The target was the Bet V I allergen from Sordariomycetes, with the sequence: MDKEKTHEVVRVIDAPVSEVWAIISAFGSERLWFPGVVKSSLDGFGIGAVRTLTFDNGTVVHERLEVADPQTHTIRYLILDGVPNTTNPRGTLRPNGIEGDKTEFSWSGASDWTDPSFKPVLAGILDEMFKGCMDAVAQKLK

The starting nanobody, numbered sequentially like the target, was: QVQLVESGGGLVQAEGSLRLSCLVSGDISGLYLLGWYRQAPGKQREFVARILFTGVTRYADSVRGRFTISKDNSKKTLYLQMGSLQPEDTAVYYCRLDSLRTYWGQGTQVTVSS

Backbone model:
């Protein structure tokens, strides 16, 4: 059970879950869909693989894949670089197919907090990031 | 330590244009959110626009289609291009950075005359 959820966004995407899954599970190819990513790569295979995302502002993020389950459409990753004032920061993506060939897509971040006074700031950043990524996925599938 | 310095405010006629700048001094890296807020006399500070480190933008409904937020990573500068200005856009405009903490600039006055 996740210890402390920082933020979660849930949106409905007008596309089948198989199509949403195809985009988000293309590990190492995030430059094709993830806003602001200019370079992406994957080191290793399956669970334990580390993806590297380079953003156009020079930020580089390394994430270890902990869950990538096509049966439940669940992705969970650990942010190896850390997030200030946290330990073990993780993201979880879970698209679920719903009636009408649509997808209820949830994306959440969770961590333990060493200084929780900064949690609202991180939550605001995650809100914009998750929504922007979900919009990018939706646009690709129009 | 991070500091935000706004510039580009001034007096402009209705339907005019103005471009605000916010210089971000100090080192910022990782995840951040940059934005513009404004406060008219006697009102609370309100959201205008913001841009994520990824380039994704969001606008208040009252300015959508008239204002454009952007950033220049190499110059560490946030911009707000304001078009079709109206007297109700008169306010002090503040730059805001959310990163490890929230930082505010001191503000720049925009006055739109009829």

All structures and binding effects described here were predicted by computation, not measured.

The first design made the swap T54Q in CDR2, where the binder's Thr54 lay against target Pro35 and Phe55. It was predicted to be a far weaker binder than the template, the best design so far and at this point the starting nanobody. It could not be placed reliably on the target, perhaps because the longer glutamine fitted poorly where threonine had sat.

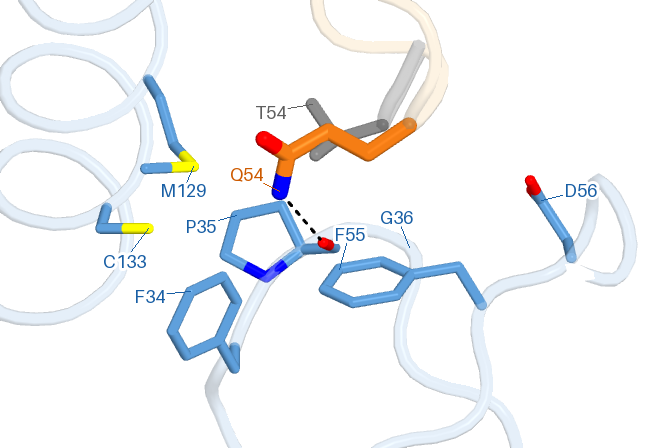
T54Q near target Pro35, Phe55 and Met129, with the old side chain gray, the new one orange and target residues blue. Here and below, any dashes link polar atoms that lie close in one sampled model; the discussion ignores those that don't recur across predictions.

The second design combined S29T in CDR1 with L52I and F53N in CDR2. Ser29 had grazed target Thr59, Leu52 had rested on Glu128 and Met129, and Phe53 on Phe55 and Met129. Predicted affinity went sharply down, and no dependable binding mode emerged. Putting a polar amide between hydrophobic target residues was a plausible cause, although the swaps could not be judged separately.

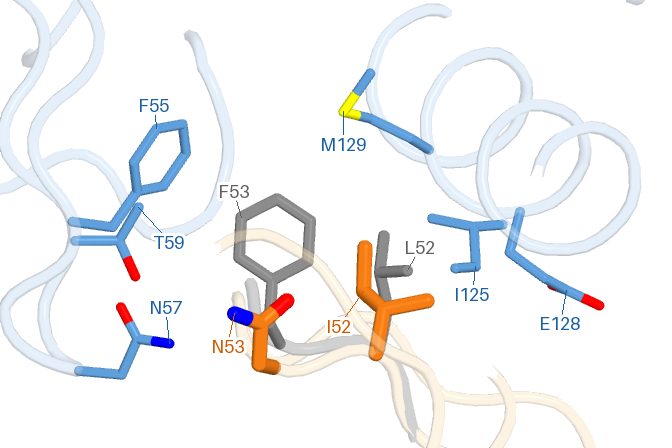
L52I and F53N, laid onto the template's pose, near target Phe55, Glu128 and Met129.

In CDR3, S99V replaced a serine that only brushed target Val121 and Ile125. The model indicated severely impaired binding and gave no trustworthy placement. So slight an original contact did not explain the loss.

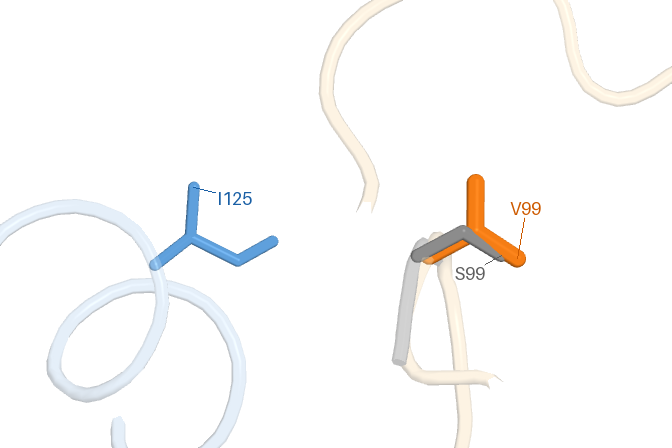
S99V beside target Ile125.

F53V, T54A and R58M were made together in CDR2. Phe53 had touched target Phe55 and Met129, Thr54 had touched Pro35 and Phe55, and Arg58 had formed a salt bridge with Glu128. With these swaps, the target was expected to be held far more weakly. The pose was left uncertain, probably reflecting some combination of lost hydrophobic surface and lost charge pairing.

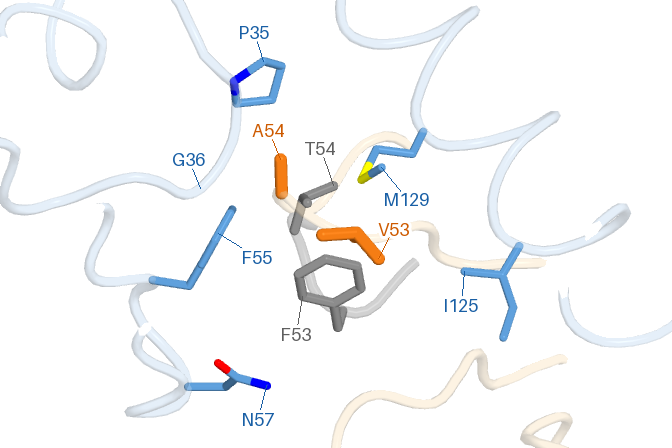
F53V and T54A, laid onto the template's pose, near target Pro35, Phe55 and Met129.

L100T altered a CDR3 leucine that leaned on target Pro84. In silico, affinity improved over the template, and this design took its place. The smaller, more polar threonine still met Pro84, so the contacts offered no clear reason for the gain.

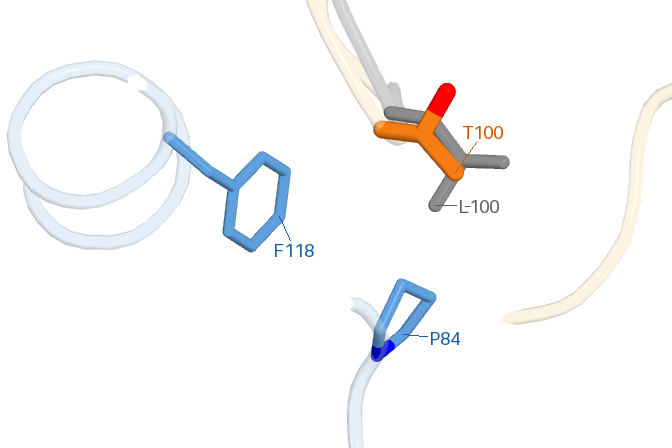
L100T near target Pro84 and Phe118.

T54Q was then made in the new template, where Thr54 rested against target Phe55. Bearing this swap, the binder was predicted to bind less strongly, and it was set aside. Gln54 only skimmed Phe55, suggesting that a compact side chain sat better against that ring.

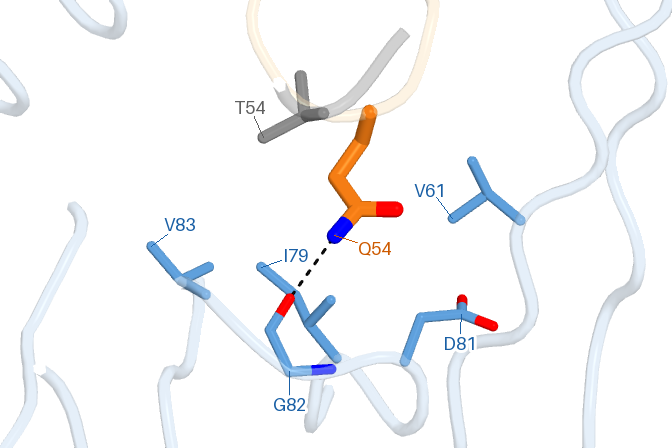
T54Q, with the old binder laid onto the new pose, near target Val61, Ile79 and Val83.

S29W changed a CDR1 serine that had no persistent contact with the target. The design was predicted to be a stronger binder and became the template. Trp29 settled against target Val83, Pro84 and Leu122, while the backbone of the binder's Gly30 gained a hydrogen bond to target Asn57. The broad indole ring probably buried a hydrophobic patch that serine had left unused.

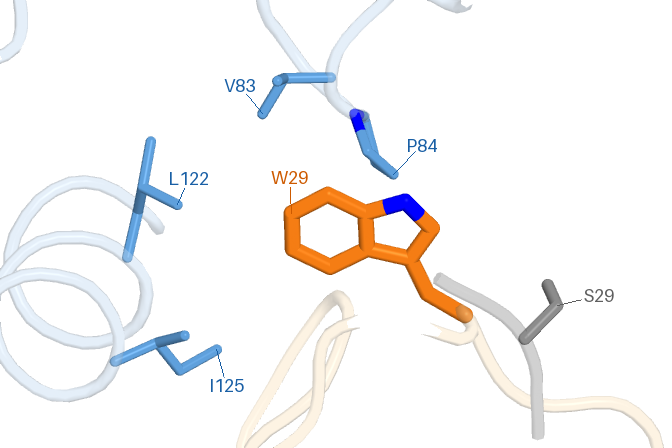
S29W near target Val83, Pro84, Leu122 and Ile125.

R50I replaced a CDR2 arginine that lay along target Glu128 and formed a salt bridge with it. Computed affinity dropped steeply, and the complex could not be modelled with confidence. Isoleucine cannot pair with a carboxylate, and in this sequence nothing appeared to make up for the change.

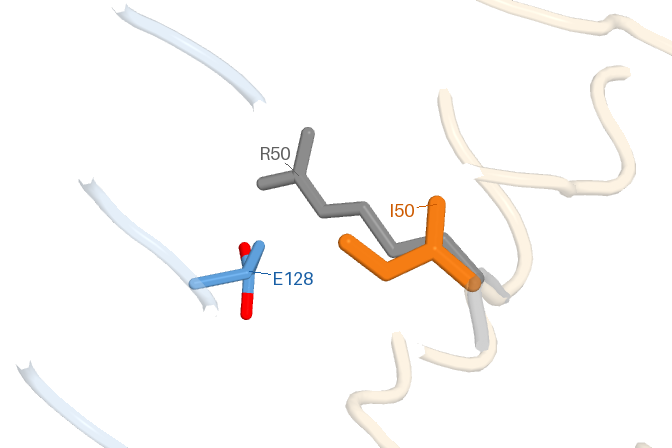
R50I, laid onto the template's pose, beside target Glu128.

R101G removed a CDR3 side chain that rested on target Phe118. The model indicated essentially unaltered binding, and the template was retained. Gly101 made only glancing contact with target Phe118 and Val121, so the arginine had apparently contributed little overall.

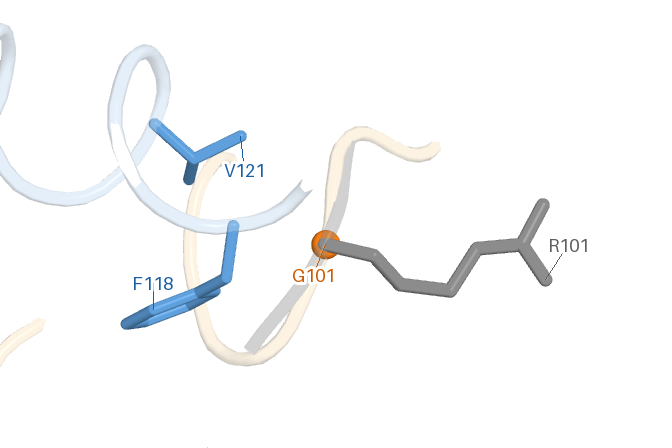
R101G near target Phe118 and Val121.

The next design carried F53V alone, at the ring that lay against target Phe55 and Met129. Were it adopted, the target would be held far more weakly, according to the prediction. Val53 met target Asn57 instead. The binder's Leu31 now reached Met129, its Tyr32 hydrogen-bonded to Asn57 and its Lys71 formed a salt bridge with Asp56, while its Asp98 left Ile125. These new contacts evidently did not compensate, suggesting that valine was too small to do the aromatic ring's work.

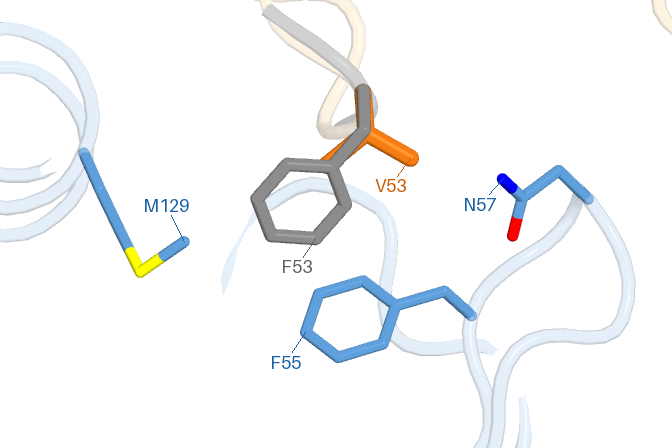
F53V near target Phe55, Asn57 and Met129.

L31I in CDR1 was combined with R50I and V56T in CDR2. Leu31 had lightly touched target Thr59, Val61 and Ile125, Arg50 had paired with Glu128, and Val56 had rested on Pro35. In silico, affinity declined relative to the template. The binder took a different pose, with Ile31 against target Val61 and Pro84, Ile50 against Phe118, Val121 and Ile125, and Thr56 against Glu128. This arrangement was presumably a poorer fit, though no single swap could be blamed.

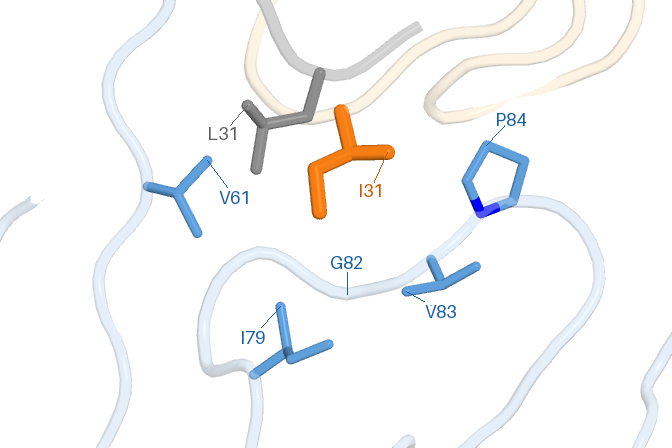
L31I, with the old binder laid onto the new pose, near target Val61, Val83 and Pro84.

G30H added a side chain to the CDR1 glycine whose backbone hydrogen-bonded to target Asn57. With this swap, the binder was predicted to bind much less strongly. His30 kept no lasting contact, and the binder's Asp98 lost touch with target Ile125. The backbone hydrogen bond may have depended on glycine's small size or conformational freedom.

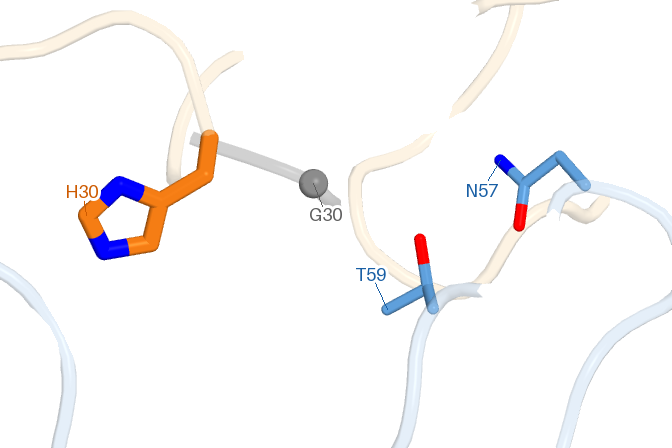
G30H near target Asn57 and Thr59.

Another design joined L31I and R50I with T100L, which restored the original CDR3 leucine. In the template, Leu31 grazed target Thr59, Val61 and Ile125, Arg50 formed its salt bridge with Glu128, and Thr100 touched Pro84. The combination was predicted to be a stronger binder and became the template. Ile31 brushed Thr59 and Ile125, Ile50 lay against Glu128 without a charge pair, and Leu100 met Pro84, while the binder's Asp98 lost its contact with Ile125. These contacts did not explain the gain. Since R50I alone had been very damaging and the opposite swap at position 100 had once helped, the effects appeared to depend on the surrounding sequence.

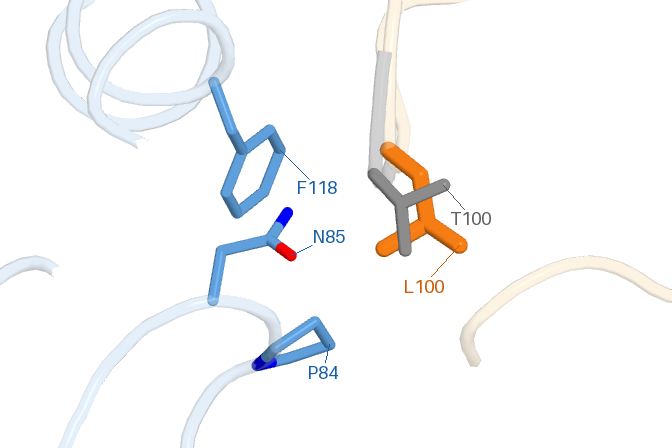
T100L near target Pro84, Asn85 and Phe118.

L100M changed that CDR3 leucine, which again leaned on target Pro84. Predicted affinity went down, and the swap was not kept. The pose shifted, and Met100 found no stable partner. Leucine and threonine had both reached Pro84, so a branched side chain may have suited the site better than a long, flexible one.

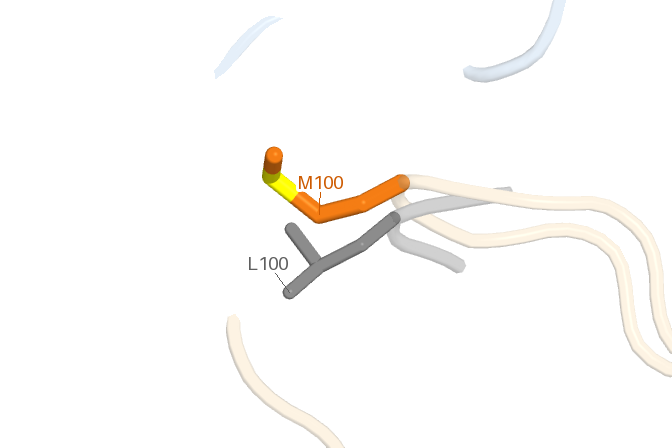
L100M, with the old binder laid onto the new pose and no target residue close enough to be drawn.

G30N replaced the CDR1 glycine, whose backbone now hydrogen-bonded to target Asn57 and Thr59. The model indicated greatly impaired binding and yielded no reliable pose. As with histidine, the added side chain probably kept the loop from approaching the target closely.

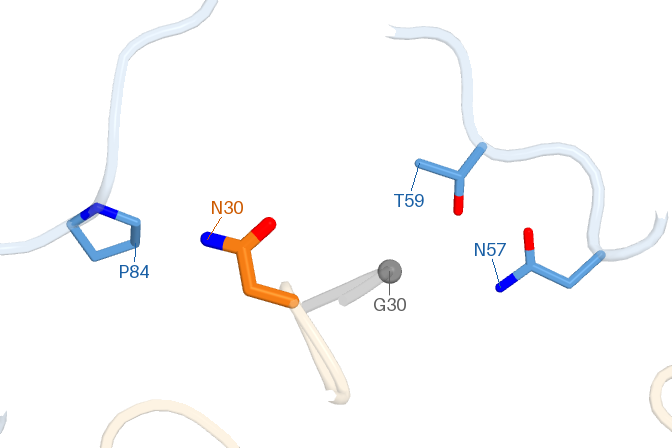
G30N, laid onto the template's pose, near target Asn57, Thr59 and Pro84.

The best design overall therefore carried S29W, L31I and R50I, with position 100 back at leucine. It was predicted to bind far better than the starting nanobody, through a confidently modelled interface. Its sequence was: QVQLVESGGGLVQAEGSLRLSCLVSGDIWGIYLLGWYRQAPGKQREFVAIILFTGVTRYADSVRGRFTISKDNSKKTLYLQMGSLQPEDTAVYYCRLDSLRTYWGQGTQVTVSS

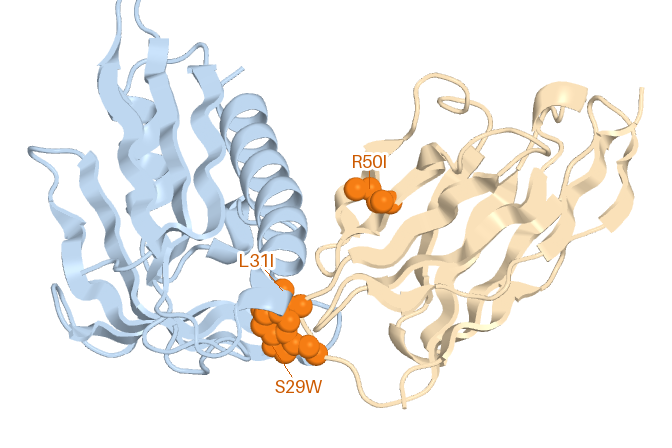
The whole final complex, with the target pale blue, the binder pale orange and the side chains that differ from the start as orange spheres.

For this target, the predictions favored a large aromatic residue at binder position 29, covering target Val83, Pro84 and Leu122, followed by glycine at 30, whose backbone bonded to Asn57 and Thr59. In CDR2 they favored phenylalanine at 53 against target Phe55 and Met129, and a compact threonine at 54 against Pro35 and Phe55. The binder's Leu33, Leu52 and Val56 supplied further nonpolar contact, and its Arg58 kept a salt bridge to target Glu128, although none of these was changed alone. Position 100 suited leucine or threonine against target Pro84, depending on context, whereas the side chain at 101 seemed dispensable.

The predictions argued against histidine or asparagine at binder position 30, a smaller residue at 53, glutamine at 54, valine at 99 and methionine at 100. They also disfavored replacing Arg50 with isoleucine on its own, a swap that was favorable only in the company of L31I and T100L.